User: A tyrosine near the N-terminus stands out in this site on NAD(P)H-dependent oxidoreductase subunit E from Bacillota. How does the minibinder meet it?

Target: MMNNYSDKMVDHVCSKHSYDSVNLLPILQELQEESTGNYISEFTAREVAKTLGITESRVYDVVTYFSALSSEPRGENIIQICNSTTCNINSNRDLIAWFENALGIEMGETTPDQKFSLIYTHCIGACDLSPAVRINHDVYGNLTEEQVNELVQARRNEHATSKVY

Starting binder: SDDFEEAIEILEYMFFLLKNGEMNEDDLIEMRRDLKKLVKHFSKKEKEIIKKIIKRLARKYKRRNKNKESDKYLKKVMKMLEEILRL

Co-folded model of the target and the binder:
């Protein structure tokens, strides 16, 4: 059998967080980002549990509890809109509709080309910037419909550069 | 099929090392050898899927990486992957 590269990656990420299960969420977020499908596989969950010395159930509880994590494949651009009552619900309702229209999908779905996923999230710490969205690691506030369309188009056009491979 | 999943794991680890600035020649040599063994038995369809996965991983890397040293190894990795998949 060849080297176990998945185990190496899990071990490496856990070591960056001192193998401390208090850091389970950021560990899972990093591993999710490194995966090709932007999700936590069963194998990854088991390896994290083994490496941190915690139960698989505890890992799965975290994966299912946090909307930023997924046990199923997601798009390259993960669009997260806050559904907290602290945020302006009416402004976020407009924002959701603008993204749904721009993407041709409903909240909770992934575009057929696997470029975008649209999900709810907990408060992103930018409620005073409402309507606000996180796209991967970037936070955008005070968005207009035109700006939403520009953000979506810019992310689509990342593949329109000289190399299509 | 088990070989296909192992190939994906190698690719994910390659781009993980690139992102963290931790790629070195010994790791690259080892991963090249292991990936080549797996890919030589892949169908045309499997090779096409692997190429799409490589493109996705490369895009994620470029979006997040601004390190010049990592750019050097990215070129080596992409050239190596092109050579392997032509087999």
């Amino acid at each position: 059998m060849m080297n176990n590269y998945s185990d190496k990656m899990v071990d490496h990420v856990c070591s960056k967080h001192s193998y401390d299960s208090v850091n389970l969420l950021p560990i899972l977020q990093e591993l999710q980002e490194e995966s090709t499908g932007n999700y936590i596989s069963e194998f990854t969950a088991r390896e994290v549990a083994k490496t941190l010395g915690i139960t698989e159930s505890r890992v799965y509880d975290v994966v299912t509890y946090f909307s930023a994590l997924s046990s199923e494949p997601r798009g390259e651009n993960i669009i997260q809109i806050c559904n907290s009552t602290t945020c302006n619900i009416n402004s976020n309702r407009d924002l959701i509709a603008w993204f749904e229209n721009a993407l041709g999908i409903e909240m909770g779905e992934t575009t057929p080309d696997q470029k975008f996923s649209l999900i709810y999230t907990h408060c992103i710490g930018a409620c005073d910037l409402s309507p606000a969205v996180r796209i991967n690691h970037d936070v955008y506030g005070n968005l207009t419909e035109e700006q939403v369309n520009e953000l979506v188009q810019a992310r689509r056009n990342e593949h329109a550069t000289s190399k299509v491979y | 099929s088990d070989d296909f999943e192992e190939a994906i794991e190698i690719l994910e680890y390659m781009f993980f090392l690139l992102k963290n600035g931790e790629m070195n020649e010994d790791d690259l040599i080892e991963m090249r050898r292991d990936l080549k063994k797996l890919v030589k038995h892949f169908s045309k369809k499997e090779k096409e899927i692997i190429k799409k996965i490589i493109k996705r991983l490369a895009r994620k890397y470029k979006r997040r990486n601004k390190n010049k040293e990592s750019d050097k190894y990215l070129k080596k990795v992409m050239k190596m992957l092109e050579e392997i998949l032509r087999l």

Advisor: That tyrosine, target Y5, lies against binder I10 and Y13 in helix 1 and M31 and D34 in helix 2. Helix 3 offers basic side chains to nearby target glutamates. All structures and outcomes here are computed, so experiments might show something different.

User: Binder I53, in helix 3, rests on target T36. Judge I53S: does binding drop?

Advisor: No, it is predicted to hold steady. Serine only grazes target T36, suggesting that this contact matters little. The parent sequence, meaning the best so far, stays unchanged.

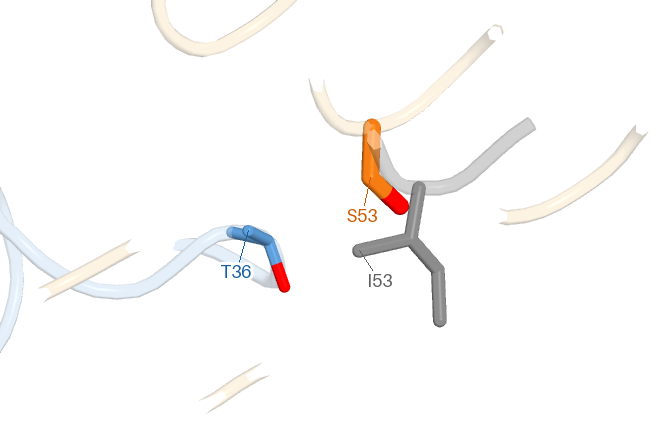
I53S beside target T36, with the old side chain gray, the new one orange and target residues blue. Here and below, any dashes link polar atoms that lie close in one sampled model; some don't hold up in repeat predictions, and the text doesn't count them.

User: Binder N20, in helix 1, brushes target K16. Is N20E a stronger binder?

Advisor: Yes, it is modelled as stronger. Glutamate forms a salt bridge with target K16, which probably outweighs having binder E20 near target E30 and binder K19 near target K16. N20E joins the parent sequence.

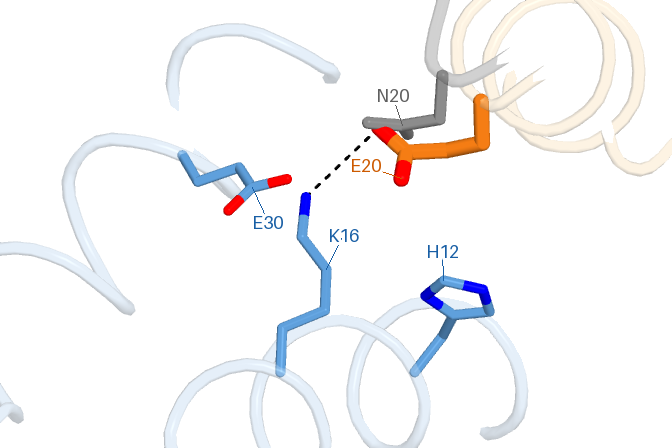
N20E with target H12, K16 and E30.

User: Binder F16, in helix 1, nestles among target M9, H12, V13 and E34. Binder K60, in helix 3, hydrogen-bonds to target N38 and the E33 and S35 backbone. After F16N/K60Y, does binding go down?

Advisor: Yes, predicted binding falls sharply, and no reliable pose emerges. Losing either the ring's nonpolar packing or the lysine's hydrogen bonds could explain it.

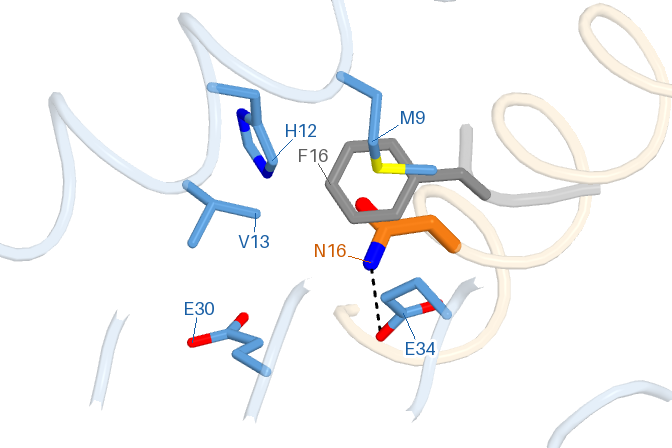
F16N among target M9, H12, V13 and E34.

User: In helix 1, binder E6 touches target M2, Y13 lies against target Y5, K8 and M9, and F16 covers the neighboring patch. Is E6R/Y13S/F16L expected to enhance or reduce affinity?

Advisor: It is expected to reduce it greatly, leaving the binder's placement uncertain. Removing both aromatic rings is a plausible cause, though no mutation is isolated.

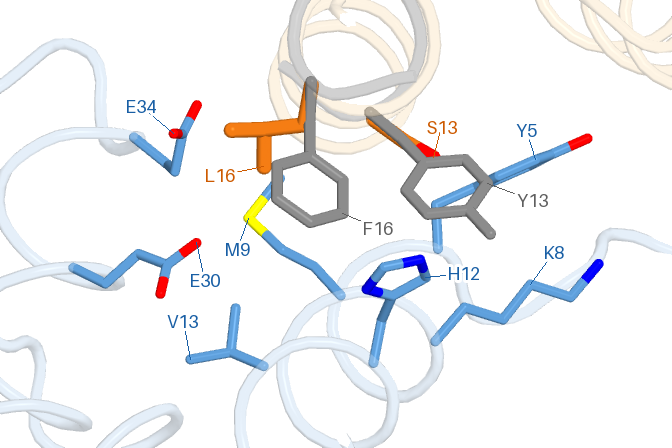
F16L and Y13S laid onto the earlier pose, near target Y5, K8, M9 and H12.

User: Binder loop residue E22 hydrogen-bonds to target H12, while A58 in helix 3 has no lasting contact. Does E22Q/A58P hurt binding?

Advisor: Yes, it is predicted to hurt badly. There is no dependable pose to inspect, but proline may disrupt helix 3, and the lost charge could also matter.

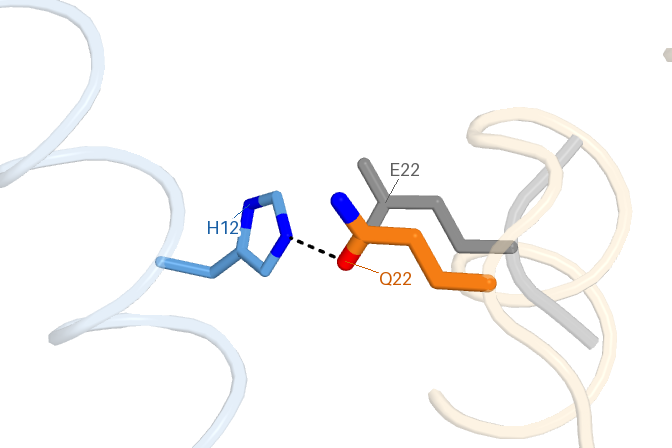
E22Q beside target H12.

User: Binder E6 and E9, in helix 1, touch target M2 and S6 respectively, and L57, in helix 3, touches target T36. Would E6R/E9D/L57D hurt how the binder sticks?

Advisor: Yes, it's predicted to hurt. Binder D9 retains its contact, but R6 and D57 lose theirs. Binder K60 also releases target S35 and N38. These losses seem to outweigh a new salt bridge from binder E30 to target K8.

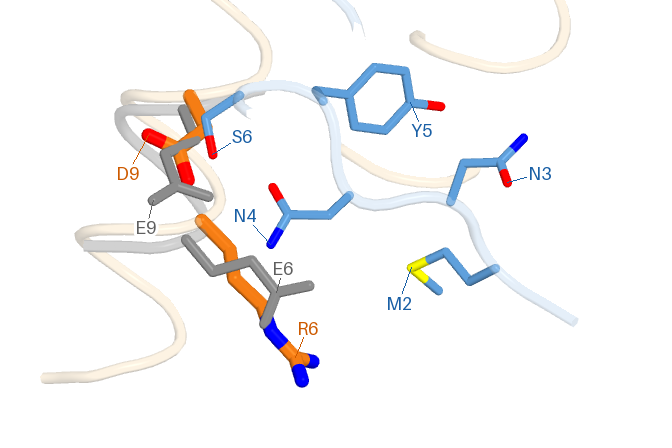
E9D and E6R near target M2, Y5 and S6.

User: Judge E22D, at the loop position bonded to target H12: does binding drop?

Advisor: No, computed binding stays about level. The shorter acid keeps that hydrogen bond, which may be why, although binder I53 slips off target T36. The parent sequence still carries only N20E.

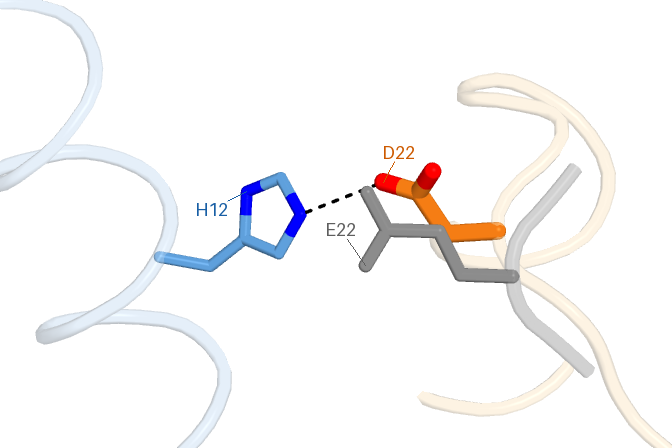
E22D beside target H12.

User: Binder E12, in helix 1, lies against target S35 and T36, hydrogen-bonding to the latter. Binder R59, in helix 3, pairs with target E76 and touches H159. Is E12W/R59Q a stronger binder?

Advisor: No, it is predicted to be far weaker, with no trustworthy pose. Bulky tryptophan may fit this polar spot poorly, and neutral glutamine cannot keep a salt bridge.

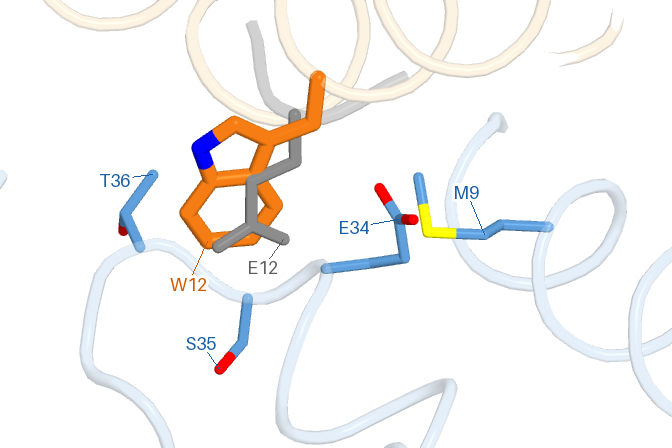
E12W with target M9, E34, S35 and T36.

User: Binder K19, in helix 1, forms salt bridges with target E30 and E34, while R33 in helix 2 skims target N3. After K19E/R33G, does binding go down?

Advisor: Yes, modelled binding drops steeply, and the arrangement is unresolved. The target's acids probably repel the new glutamate, and glycine may loosen helix 2.

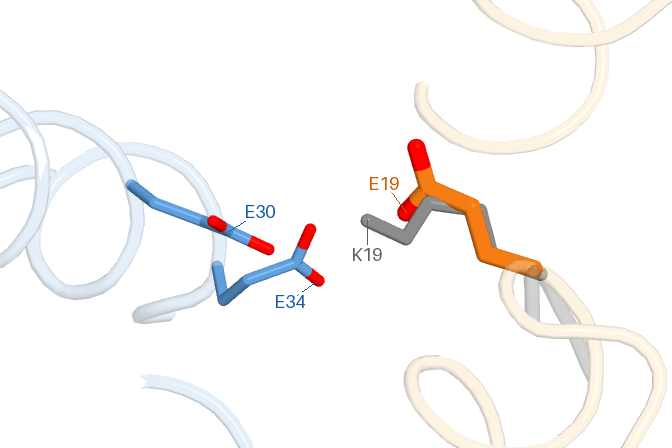
K19E with target E30 and E34.

User: Binder I10 leans on target Y5, while K62 in helix 3 has no steady partner. Should I10A/K62N enhance or reduce affinity?

Advisor: It is expected to enhance it. Alanine still touches target Y5, and target T36 now packs against binder R56 instead of E12 and L57. The contacts don't clearly explain the gain. Both mutations enter the parent sequence.

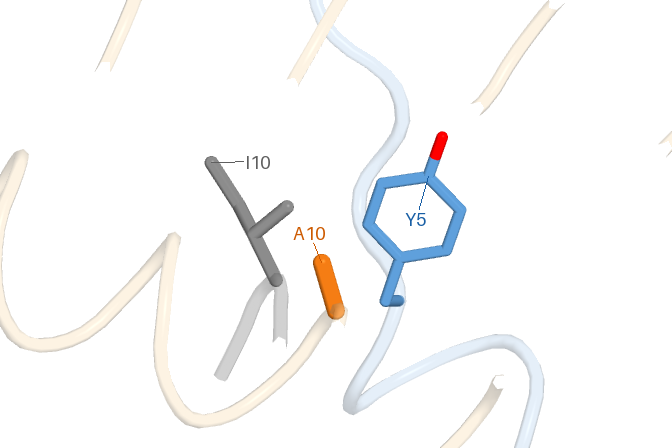
I10A beside target Y5.

User: L87, at the binder's C-terminus, only just reaches target V164 and Y165. Does L87Q hurt binding?

Advisor: No, predicted binding is essentially unchanged. Glutamine makes no persistent contact, but there is apparently little to lose. The parent sequence keeps leucine.

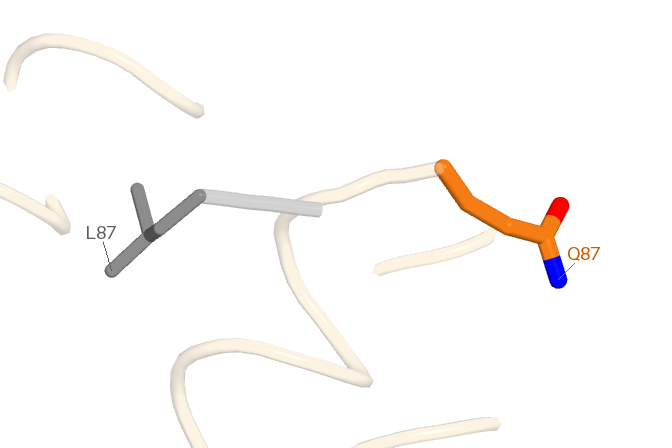
L87Q, with the old binder laid onto the new pose and no target residue close enough to draw.

User: Binder Y13 sits against target Y5, K8 and M9, and R59 pairs with target E76 while touching target H159 and A160. Would Y13V/R59N hurt how the binder sticks?

Advisor: Yes, it's predicted to hurt severely, and the binder cannot be placed reliably. Valine lacks the ring's broad surface and asparagine lacks arginine's charge, so either could be responsible.

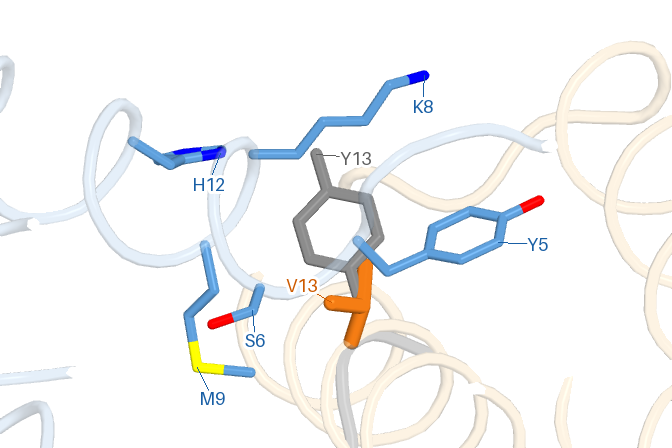
Y13V laid onto the earlier pose, near target Y5, K8, M9 and H12.

User: Binder E9 touches target S6. In helix 3, K55 touches target Y165 and I49 has no regular partner. Judge E9A/I49E/K55E: does binding drop?

Advisor: No, predicted binding climbs. Binder A9 meets both target Y5 and S6, E55 rests on target A160, and Y13 gains a hydrogen bond to target H12. Alanine may let helix 1 settle better, though the credit cannot be divided. All three join the parent sequence.

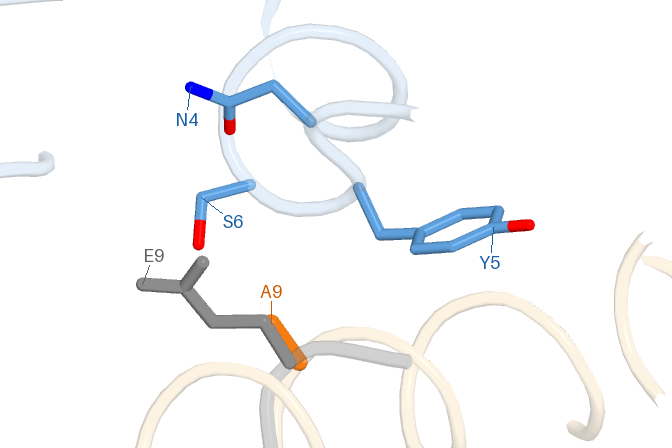
E9A with target N4, Y5 and S6.

User: In helix 2, binder K37 lies against target M2, while I29 makes no stable contact. Is I29R/K37R a stronger binder?

Advisor: No, it is modelled to bind about as well. Binder R37 keeps the contact, R29 finds none, and E30 now touches target N3. Arginine's long chain seems to substitute for lysine's. Neither mutation is kept.

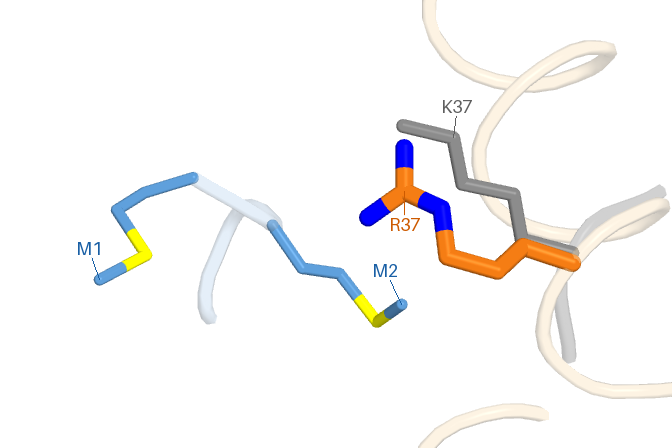
K37R with target M1 and M2.

User: Binder I53 rests on target T36. After I53V, does binding go down?

Advisor: No, it stays level in the prediction. Valine preserves the contact and, like serine, suggests a tolerant position. The parent sequence keeps isoleucine.

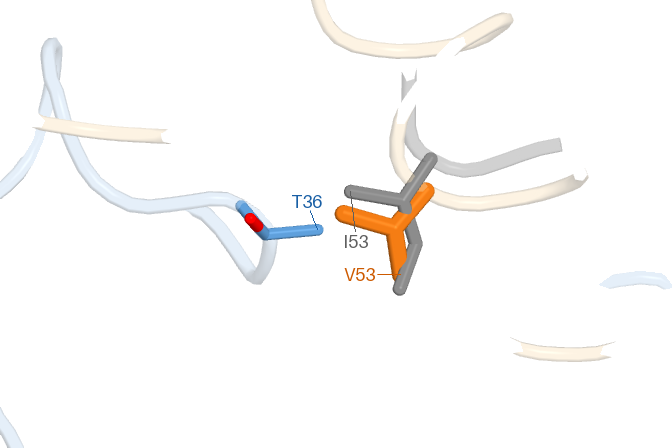
I53V beside target T36.

User: Binder M31 touches target Y5, loop residue K66 grazes target D138, and D3 in helix 1 has no consistent contact. Should D3P/M31F/K66L enhance or reduce affinity?

Advisor: It is expected to do neither. Binder F31 still meets target Y5, apparently an even nonpolar trade, while P3 and L66 make no lasting contact. None is carried forward.

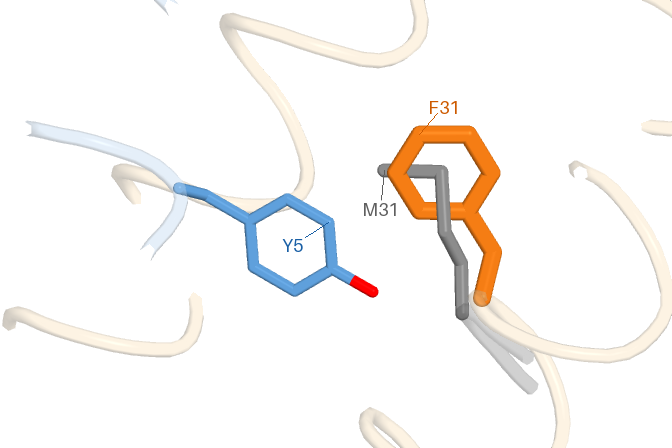
M31F beside target Y5.

User: Binder L38, in helix 2, contacts target M2, E55 rests on target A160, and L57 brushes target T36. Does L38N/E55M/L57K hurt binding?

Advisor: Yes, predicted binding weakens. Binder M55 keeps its contact, K57 hydrogen-bonds to the target E34 backbone, and K60 gains a salt bridge with target E33. However, binder N38 leaves target M2, A9 loses its packing, and Y13 loses its bond to target H12. Those losses probably outweigh the gains.

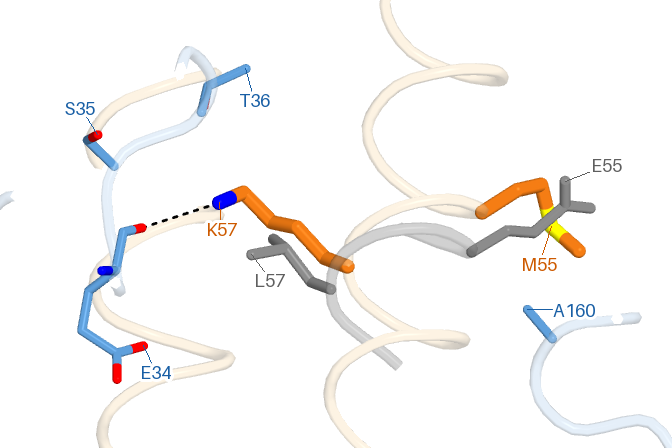
E55M and L57K with target E34, S35, T36 and A160.

User: Which design is best overall?

Advisor: The one carrying E9A/I10A/N20E/I49E/K55E/K62N. It is predicted to bind far better than the start, with a confidently modelled interface.

Its sequence: SDDFEEAIAALEYMFFLLKEGEMNEDDLIEMRRDLKKLVKHFSKKEKEEIKKIIERLARKYNRRNKNKESDKYLKKVMKMLEEILRL

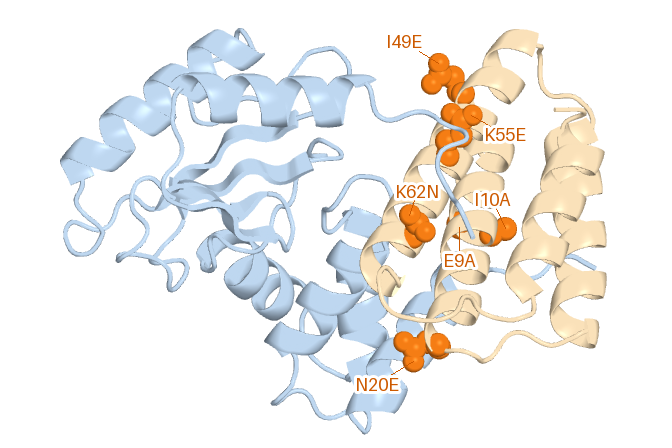
The final complex, with the target pale blue, the binder pale orange and side chains that differ from the start as orange spheres.

User: What does this target want from a binder?

Advisor: The predictions favor a helix 1 with aromatic Y13 and F16 covering the target helix from Y5 to V13, and with small residues at binder positions 9 and 10. Beside them, binder E12 hydrogen-bonds to target T36, K19 pairs with target E30 and E34, and E20 pairs with target K16. Only the N20E gain is isolated, so the other preferences are inferred from combined mutations.

In helix 2, the favored design keeps nonpolar L38 on target M2 and D34 hydrogen-bonded to target N3 and Y5. In helix 3, basic R59, R63 and R64 meet target glutamates, while R56 and K60 bond to the target backbone. Binder positions 53 and 87 tolerate the changes tried.

The steps with weaker predicted binding argue against shrinking the aromatics, reversing the charge at binder position 19 or removing it at 59, putting bulk at 12, making 38 polar, or placing proline or glycine mid-helix.